The target is a PH domain-containing protein from Loigolactobacillus, and the sequence used here may represent just one domain of it.

Target sequence: MIRKIEVPAWFDQLAKVHRARKAFLDQDSQTLYLVRCISSSETAGDHVLTATDKIWLMRAALDGYIVVEPKYLLPLEATETTEPRGQTYAGIRKNGQWFTAHLSATQAKSSAFYVTRTQLEAAPAWVKAIEPIAADPK

The binder is a 94-residue minibinder with this starting sequence: SKLKAVAKNVSKELLEAAKKVAEKKFPGKKFKRLNLQLPADYEEAGEMKLAQYNAGDHRAVLVVRKDKKGKPRFSVELFKGKKLVDMIELKVKQ

Co-folded model of the target and the binder:
Amino acid sequence: MIRKIEVPAWFDQLAKVHRARKAFLDQDSQTLYLVRCISSSETAGDHVLTATDKIWLMRAALDGYIVVEPKYLLPLEATETTEPRGQTYAGIRKNGQWFTAHLSATQAKSSAFYVTRTQLEAAPAWVKAIEPIAADPK
Amino acid sequence: SKLKAVAKNVSKELLEAAKKVAEKKFPGKKFKRLNLQLPADYEEAGEMKLAQYNAGDHRAVLVVRKDKKGKPRFSVELFKGKKLVDMIELKVKQ
């Protein structure tokens, strides 16, 4: 069983454009075309791709993928503690309410504290003042 | 803009290089250049067709793309029927 590879929306849009350009080809050839374009970095637009990024996206093209939004954590500056070890993070409840909680880094890795760019853009000023960090490196 | 200018004035050297690549890849095939209307490629697509050569169901398409510095890069896309056979970059300057 092959686990689906997670990709950003910009890659999905780019893949659709490239497959549409070659719609006269069979599916395997459309995939080969896309893989070759990723390898050359000619398909990345404004995105800078490392060798690791290229391998990841070529695997996505070959094996299939799901589209996910980038996720961020919102640690409040100067709130680190040592006993207990943790930091204050902003999160969003299911009802859309923003809140804070003091958590370990592991506890902050949950759905309430993983926020999307779209949620940040709609957030109140006090949330927007927090410097977001990537939840996972990409 | 610069890709459209390149598309209007494709060099003889580039056209001959593309044909030679096609004939090397598909030995024994006699490629004929088509009278091609130039497609409008958008920046998001990143590719413009410059010329096409046919030999039955075999096709070779000369394309140009911009690299990240805006410099044109040329390649030949090689097809048999609905299958992509190869994509080969050309090192010819223009």

The site on the target combines helices and loops. The helices present the basic residues R21, K22 and R36 along with S29, L32 and Y33. One loop carries the hydrophobic pair F24 and L25 beside the acidic D26, and another carries E42.

The starting binder meets this surface with its second, third and fourth strands and nearby loops. Each candidate below makes one mutation in the current lead, meaning the best design so far, and is compared with it. All structures and binding outcomes here are computed, and would take experiments to confirm.

The first candidate changes K to T at position 83, on the binder's fourth strand. If this mutation is made, the current lead is predicted to remain the better binder by far. K83 lies against target D26 and forms a salt bridge with it, an attraction between opposite charges. Threonine is short and neutral, so it cannot supply that attraction, which may explain why the candidate has no reliably modelled position on the target.

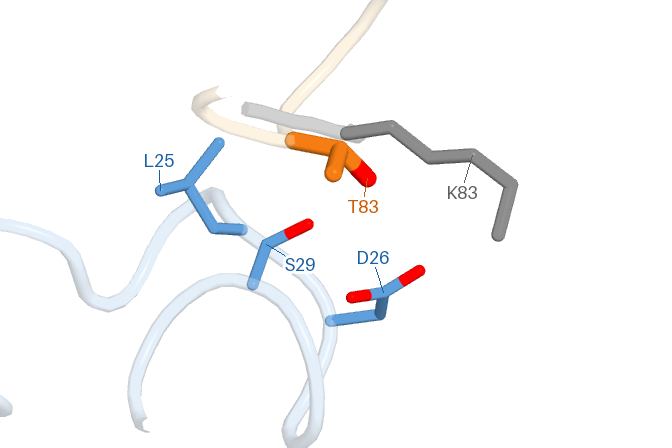
K to T at position 83, overlaid on the earlier design's pose, with the old side chain in gray, the new one in orange and target L25, D26 and S29 in blue. In every panel, a dashed line is a polar contact in that particular model; the text counts only contacts that most of the models share.

In silico, changing R to M at position 65 should lower affinity sharply. From the second strand, R65 rests against target E42 and pairs with its negative charge. Methionine keeps a long, flexible side chain but gives up arginine's charge and hydrogen-bond donors. No convincing complex emerges, which suggests that the polar tip is an important part of this residue.

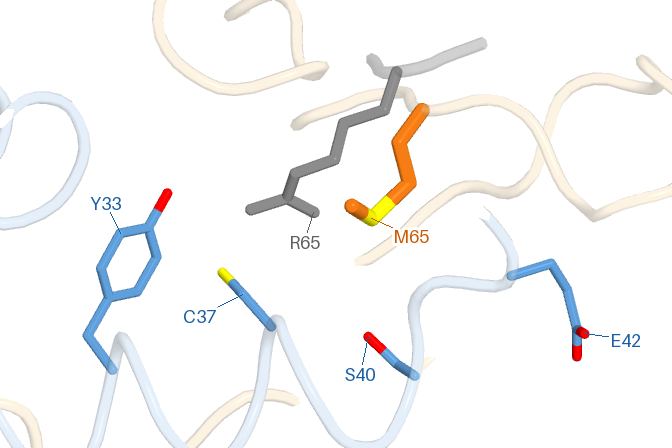
R to M at position 65, with target Y33, C37, S40 and E42.

Introducing F to W at position 79, on the third strand, greatly lowers predicted affinity. F79 nestles against target F24 and L25, matching a nonpolar ring to a nonpolar patch. Tryptophan is also aromatic, but it is larger and carries a polar NH group. It may fit this space poorly, although the candidate's placement is too uncertain to show a specific clash.

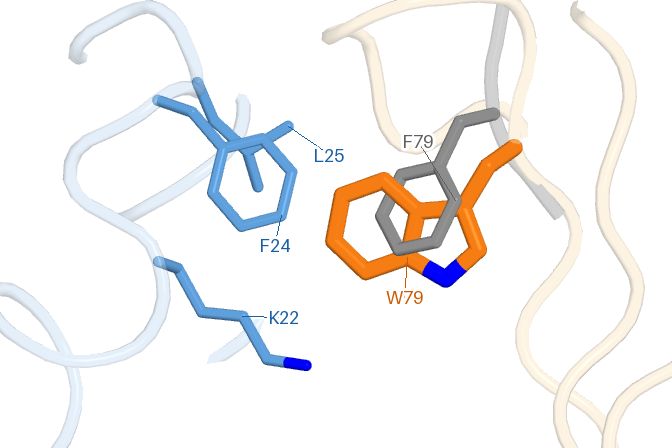
F to W at position 79, with target K22, F24 and L25.

The binder bearing K to N at position 83 is predicted to fall far short of the current lead. Asparagine can donate hydrogen bonds and could in principle interact with target D26, but it has neither lysine's reach nor its charge. As with threonine, the binding arrangement is left unresolved. Polarity alone appears to be a poor substitute for the salt bridge.

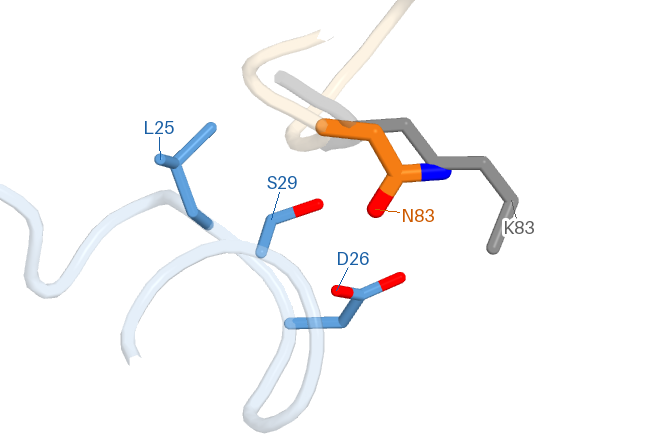
K to N at position 83, overlaid on the earlier design's pose, with target L25, D26 and S29.

Changing M to T at position 87 is computed to be strongly unfavorable for binding. M87, on the fourth strand, lies against target Y33 and R36 and makes a backbone hydrogen bond with R36. A flexible methionine can mould itself to an aromatic ring and the hydrocarbon stem of an arginine. The short, branched threonine probably cannot cover the same surface, and the candidate finds no dependable fit.

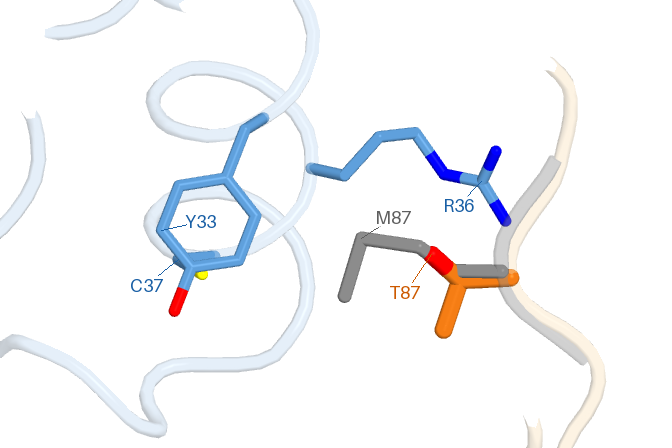
M to T at position 87, overlaid on the earlier design's pose, with target Y33, R36 and C37.

If E to W at position 47 goes ahead, the current lead is expected to remain the better binder. E47 reaches from a binder loop to touch target R21, forming a salt bridge with it and a hydrogen bond with target Y33. Tryptophan offers a broad ring but removes the carboxylate behind those polar interactions. That loss is a plausible cause, though where the ring would sit is unclear.

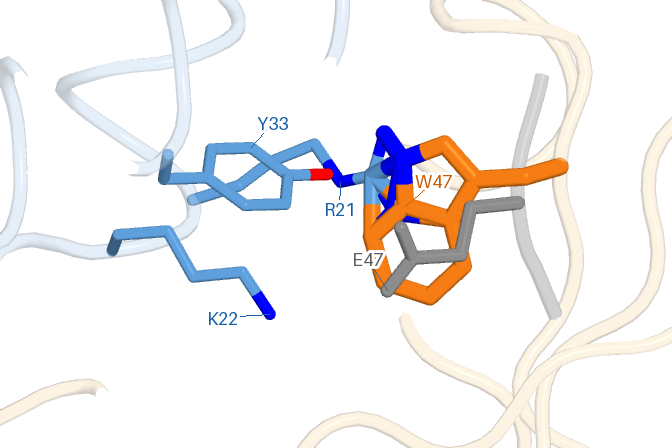
E to W at position 47, with target R21, K22 and Y33.

In silico, L to I at position 84 should lower affinity. L84, on the fourth strand, sits against target L32 and Y33 and has a backbone hydrogen bond with S29. Isoleucine is equally large and similarly hydrophobic, but it branches closer to the backbone. The candidate cannot be placed with confidence, and the likely lesson is that shape matters against this helix as well as hydrophobicity.

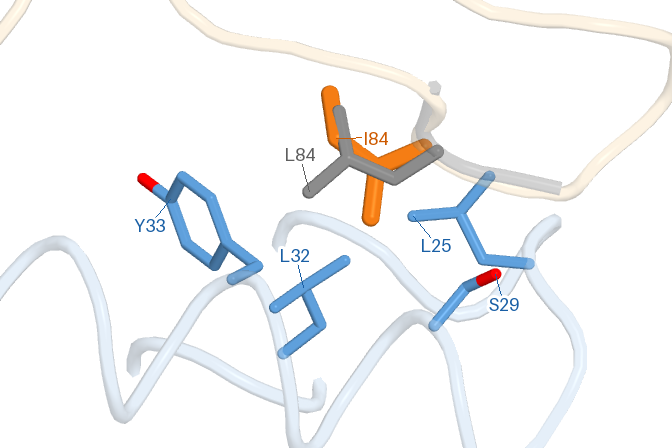
L to I at position 84, overlaid on the earlier design's pose, with target L25, S29, L32 and Y33.

Introducing V to L at position 61, on the second strand, raises predicted affinity. V61 has no consistent contact with the target, whereas the longer leucine just grazes target K22. Elsewhere, binder E47 gains a backbone hydrogen bond with target R21. With so light a direct contact, the benefit may come from a small adjustment in how the binder sits. This candidate becomes the current lead, and L61 is carried forward.

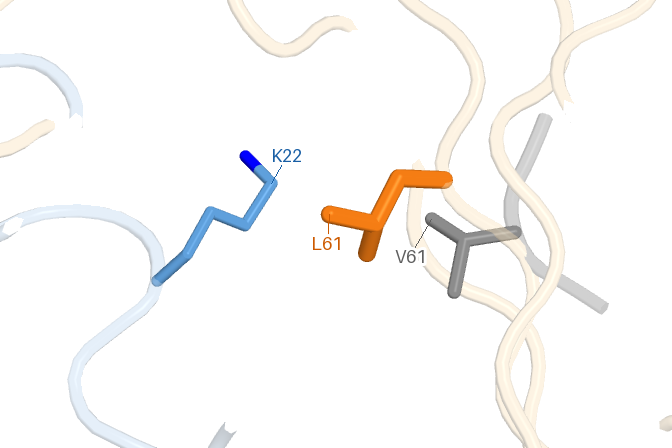
V to L at position 61, with target K22.

The binder bearing E to R at position 77 is predicted to underperform the current lead by a wide margin. On the third strand, E77 forms a salt bridge with target K22 and leans on Y33. Arginine reverses the charge and adds bulk, so it probably repels the lysine that glutamate attracts. The modelling yields no trustworthy complex.

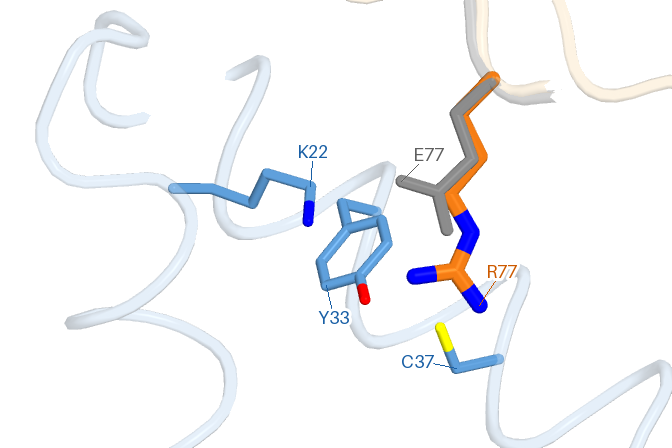
E to R at position 77, overlaid on the earlier design's pose, with target K22, Y33 and C37.

Changing K to H at position 82 is strongly unfavorable for predicted binding. K82, in the loop just before the fourth strand, rests on target L25, and its backbone hydrogen-bonds to the backbone of D26. It makes no salt bridge, a reminder that lysine can also serve as a flexible hydrocarbon chain. Histidine's compact ring may be unable to copy that role, and the candidate's position on the target is uncertain.

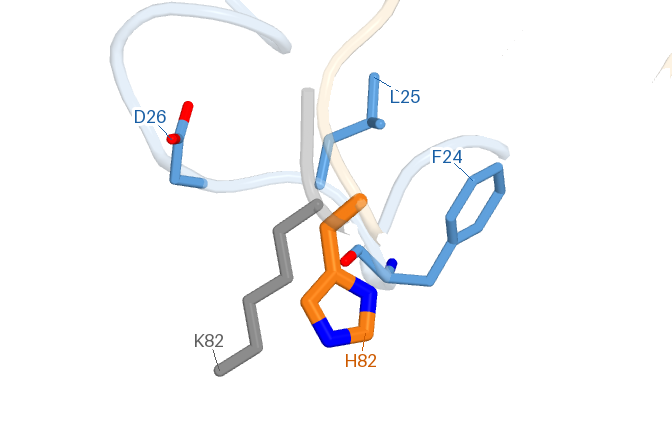
K to H at position 82, overlaid on the earlier design's pose, with target F24, L25 and D26.

If K to Y at position 82 is made, the current lead is predicted to stay far ahead. Tyrosine has ample surface to offer target L25, and the backbone hydrogen bond with D26 does not directly involve the side chain. Even so, no clear binding arrangement appears. A rigid ring may disturb the local geometry that lets the two backbones meet.

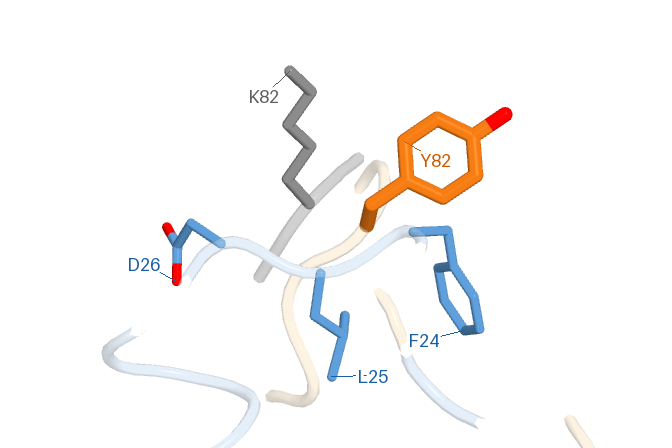
K to Y at position 82, overlaid on the earlier design's pose, with target F24, L25 and D26.

In silico, K to L at position 66, on the second strand, should raise affinity. K66 makes no persistent contact with the target, and leucine only brushes target T43. Meanwhile, the backbone hydrogen bond between binder E47 and target R21 disappears. These contacts do not readily explain the gain. The candidate becomes the current lead, carrying both L61 and L66.

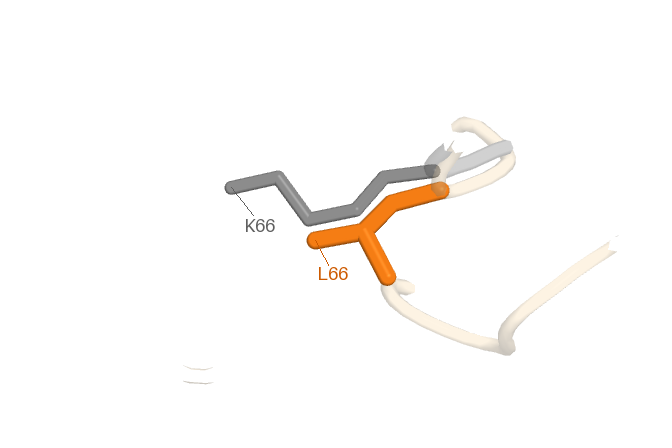
K to L at position 66, with no target residue near enough to be drawn.

Introducing K to I at position 82 sharply reduces computed affinity. If lysine's contact with target L25 needed only hydrophobic surface, isoleucine would be a reasonable replacement, yet the candidate has no well-defined fit. Taken with histidine and tyrosine, this suggests that the loop depends on lysine's long, unbranched shape, its charge, or both. These mutations do not separate the possibilities.

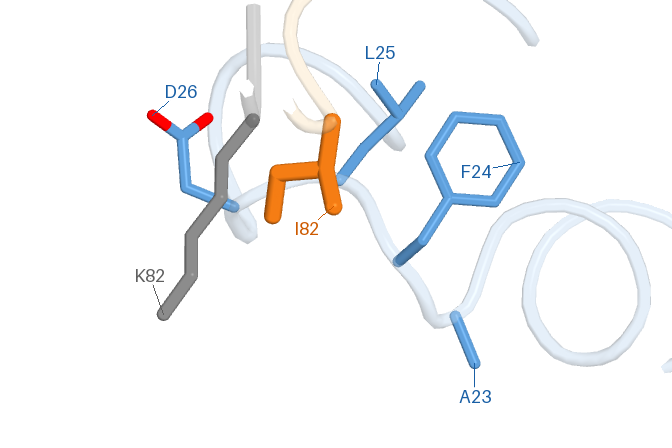
K to I at position 82, overlaid on the earlier design's pose, with target A23, F24, L25 and D26.

The binder bearing D to Q at position 86 is expected to bind far less well than the current lead. D86, on the fourth strand, forms a salt bridge with target R36, the same arginine that binder M87 lies against. Glutamine is still polar, but it is longer and neutral, and the modelled complex becomes unreliable. The negative charge probably helps secure this part of the strand to the helix.

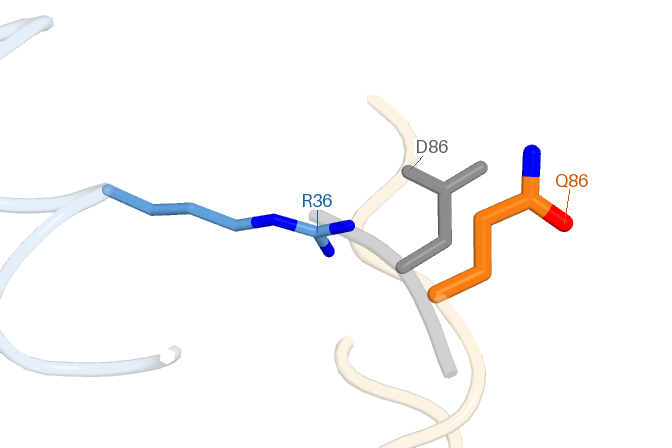
D to Q at position 86, with target R36.

Changing E to Q at position 44, in a binder loop, is predicted to be about neutral for binding. E44 makes only glancing contact with target L14, and glutamine similarly skims Q13, L14 and V17. Unlike binder D86, this acid has no salt bridge to lose, which may be why removing its charge matters so little. The current lead stays as it is and keeps E44.

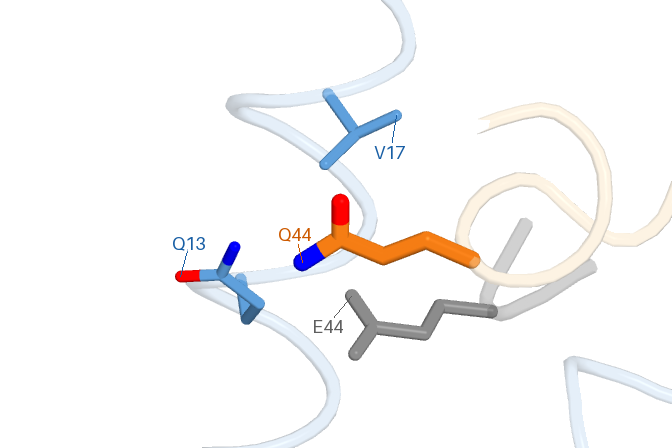
E to Q at position 44, with target Q13 and V17.

If L to P at position 61 goes ahead, the current lead is predicted to be much the stronger binder. Losing leucine's faint contact with target K22 seems too small a change to explain this, or the lack of a credible complex. Proline, however, restricts the backbone and lacks the amide hydrogen used in strand pairing. It may distort the second strand and the binding face around it.

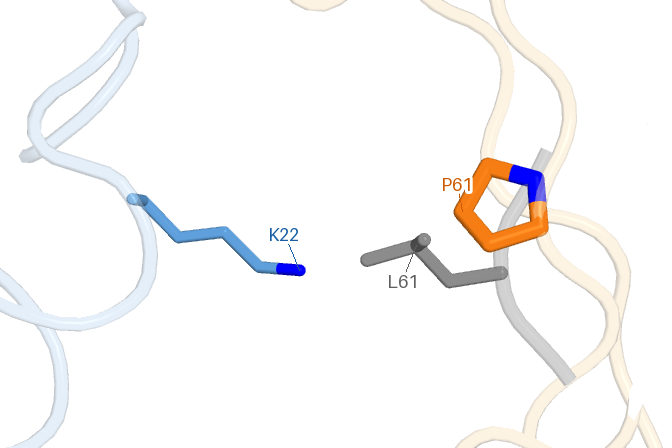
L to P at position 61, with target K22.

In silico, L to F at position 84 should raise affinity. Phenylalanine keeps leucine's backbone hydrogen bond with target S29 and its contacts with L32 and Y33, and it also presses against S29 and R36. The broad, flat ring seems to cover this helical surface better than leucine or isoleucine can, enough to outweigh the loss of packing between binder Y42 and target R21. F84 joins L61 and L66 in the current lead.

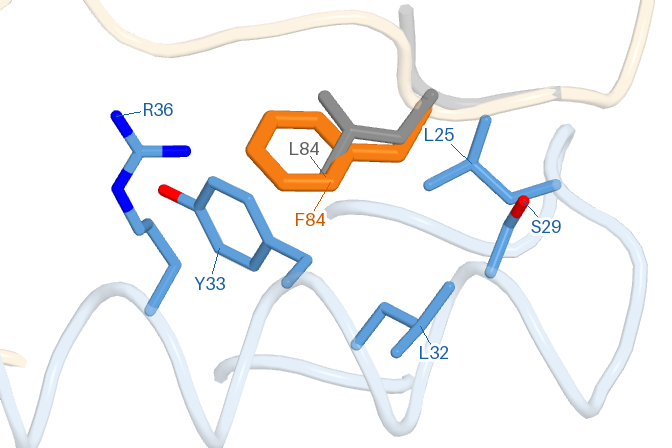
L to F at position 84, with target L25, S29, L32, Y33 and R36.

Introducing K to D at position 83 greatly lowers expected affinity. The mutation removes the salt bridge with target D26 and would put another negative charge beside that aspartate. No stable placement is predicted. Repulsion may contribute, but neutral threonine and asparagine also fare very poorly, so the common explanation is more likely the loss of a long, positively charged side chain.

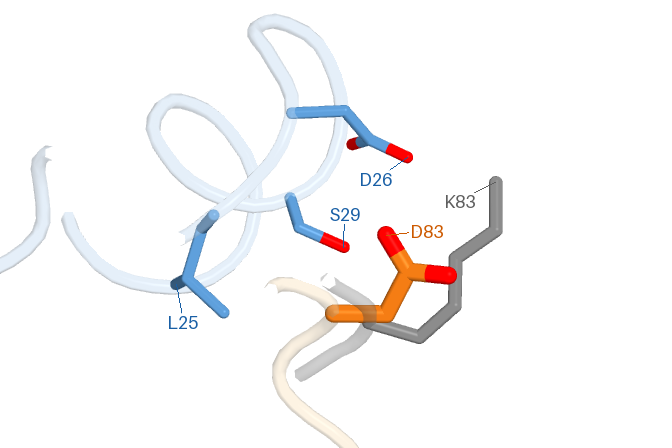
K to D at position 83, overlaid on the earlier design's pose, with target L25, D26 and S29.

The binder bearing F to E at position 79 is predicted to underperform the current lead. In that lead, F79 packs against target K22, F24 and L25. Glutamate stays in contact with L25 and forms a salt bridge with K22, but loses the packing against K22 and F24. Elsewhere, binder Y42 and E47 gain packing against target R21, and E47 gains a hydrogen bond with target H18. The additions apparently do not repay the loss of a ring over the hydrophobic patch, so new contacts need not mean a better design.

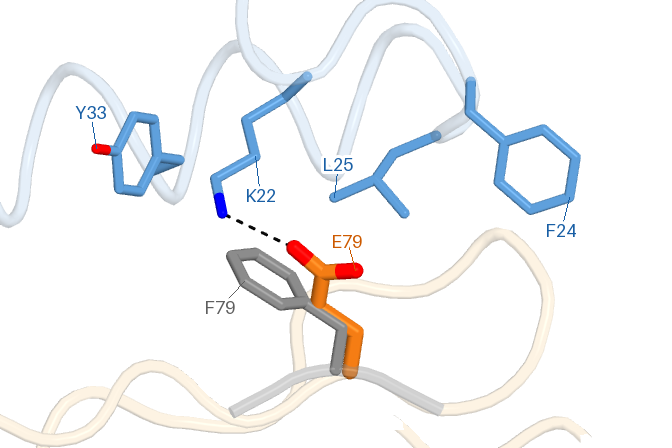
F to E at position 79, with target K22, F24, L25 and Y33.

The best design in the series carries V to L at position 61, K to L at position 66 and L to F at position 84. It is predicted to bind far better than the starting design, and its interface is modelled with confidence.

Final sequence: SKLKAVAKNVSKELLEAAKKVAEKKFPGKKFKRLNLQLPADYEEAGEMKLAQYNAGDHRALLVVRLDKKGKPRFSVELFKGKKFVDMIELKVKQ

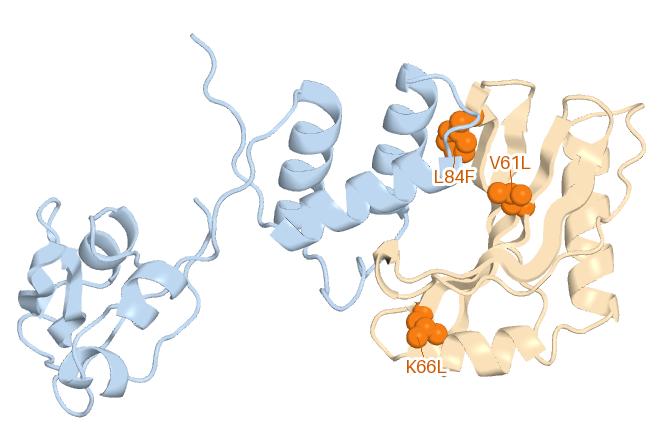
The whole final complex, with the target in pale blue, the binder in pale orange and the side chains that differ from the start as orange spheres.

The predictions favor a binder whose third and fourth strands answer this target's charges with opposite ones. That means acids at binder positions 77 and 86, facing target K22 and R36, and lysine at 83, facing target D26. Outside those strands, they favor binder E47 opposite target R21 and Y33, and arginine over methionine at binder position 65. That arginine pairs with target E42 at the start but hydrogen-bonds to Y33 in the final model, so its value may not rest on a particular salt bridge.

Among the packing residues, the predictions are selective about shape. They favor phenylalanine at binder position 79 against target F24 and L25, lysine at 82 along target L25, phenylalanine at 84 across the target helix from S29 to R36, and methionine at 87 against target Y33 and R36. Leucine is preferred at binder positions 61 and 66 for less obvious reasons, although L66 has a backbone hydrogen bond with target T43 in the final model. Binder position 44 accepts glutamate or glutamine about equally.

The changes to avoid, on these predictions, are neutralizing or reversing the charges described above, placing proline in the strand at position 61, and replacing the ring at 79 with an acid. Seemingly conservative swaps also call for care, since both tryptophan at 79 and isoleucine at 84 are predicted to weaken binding.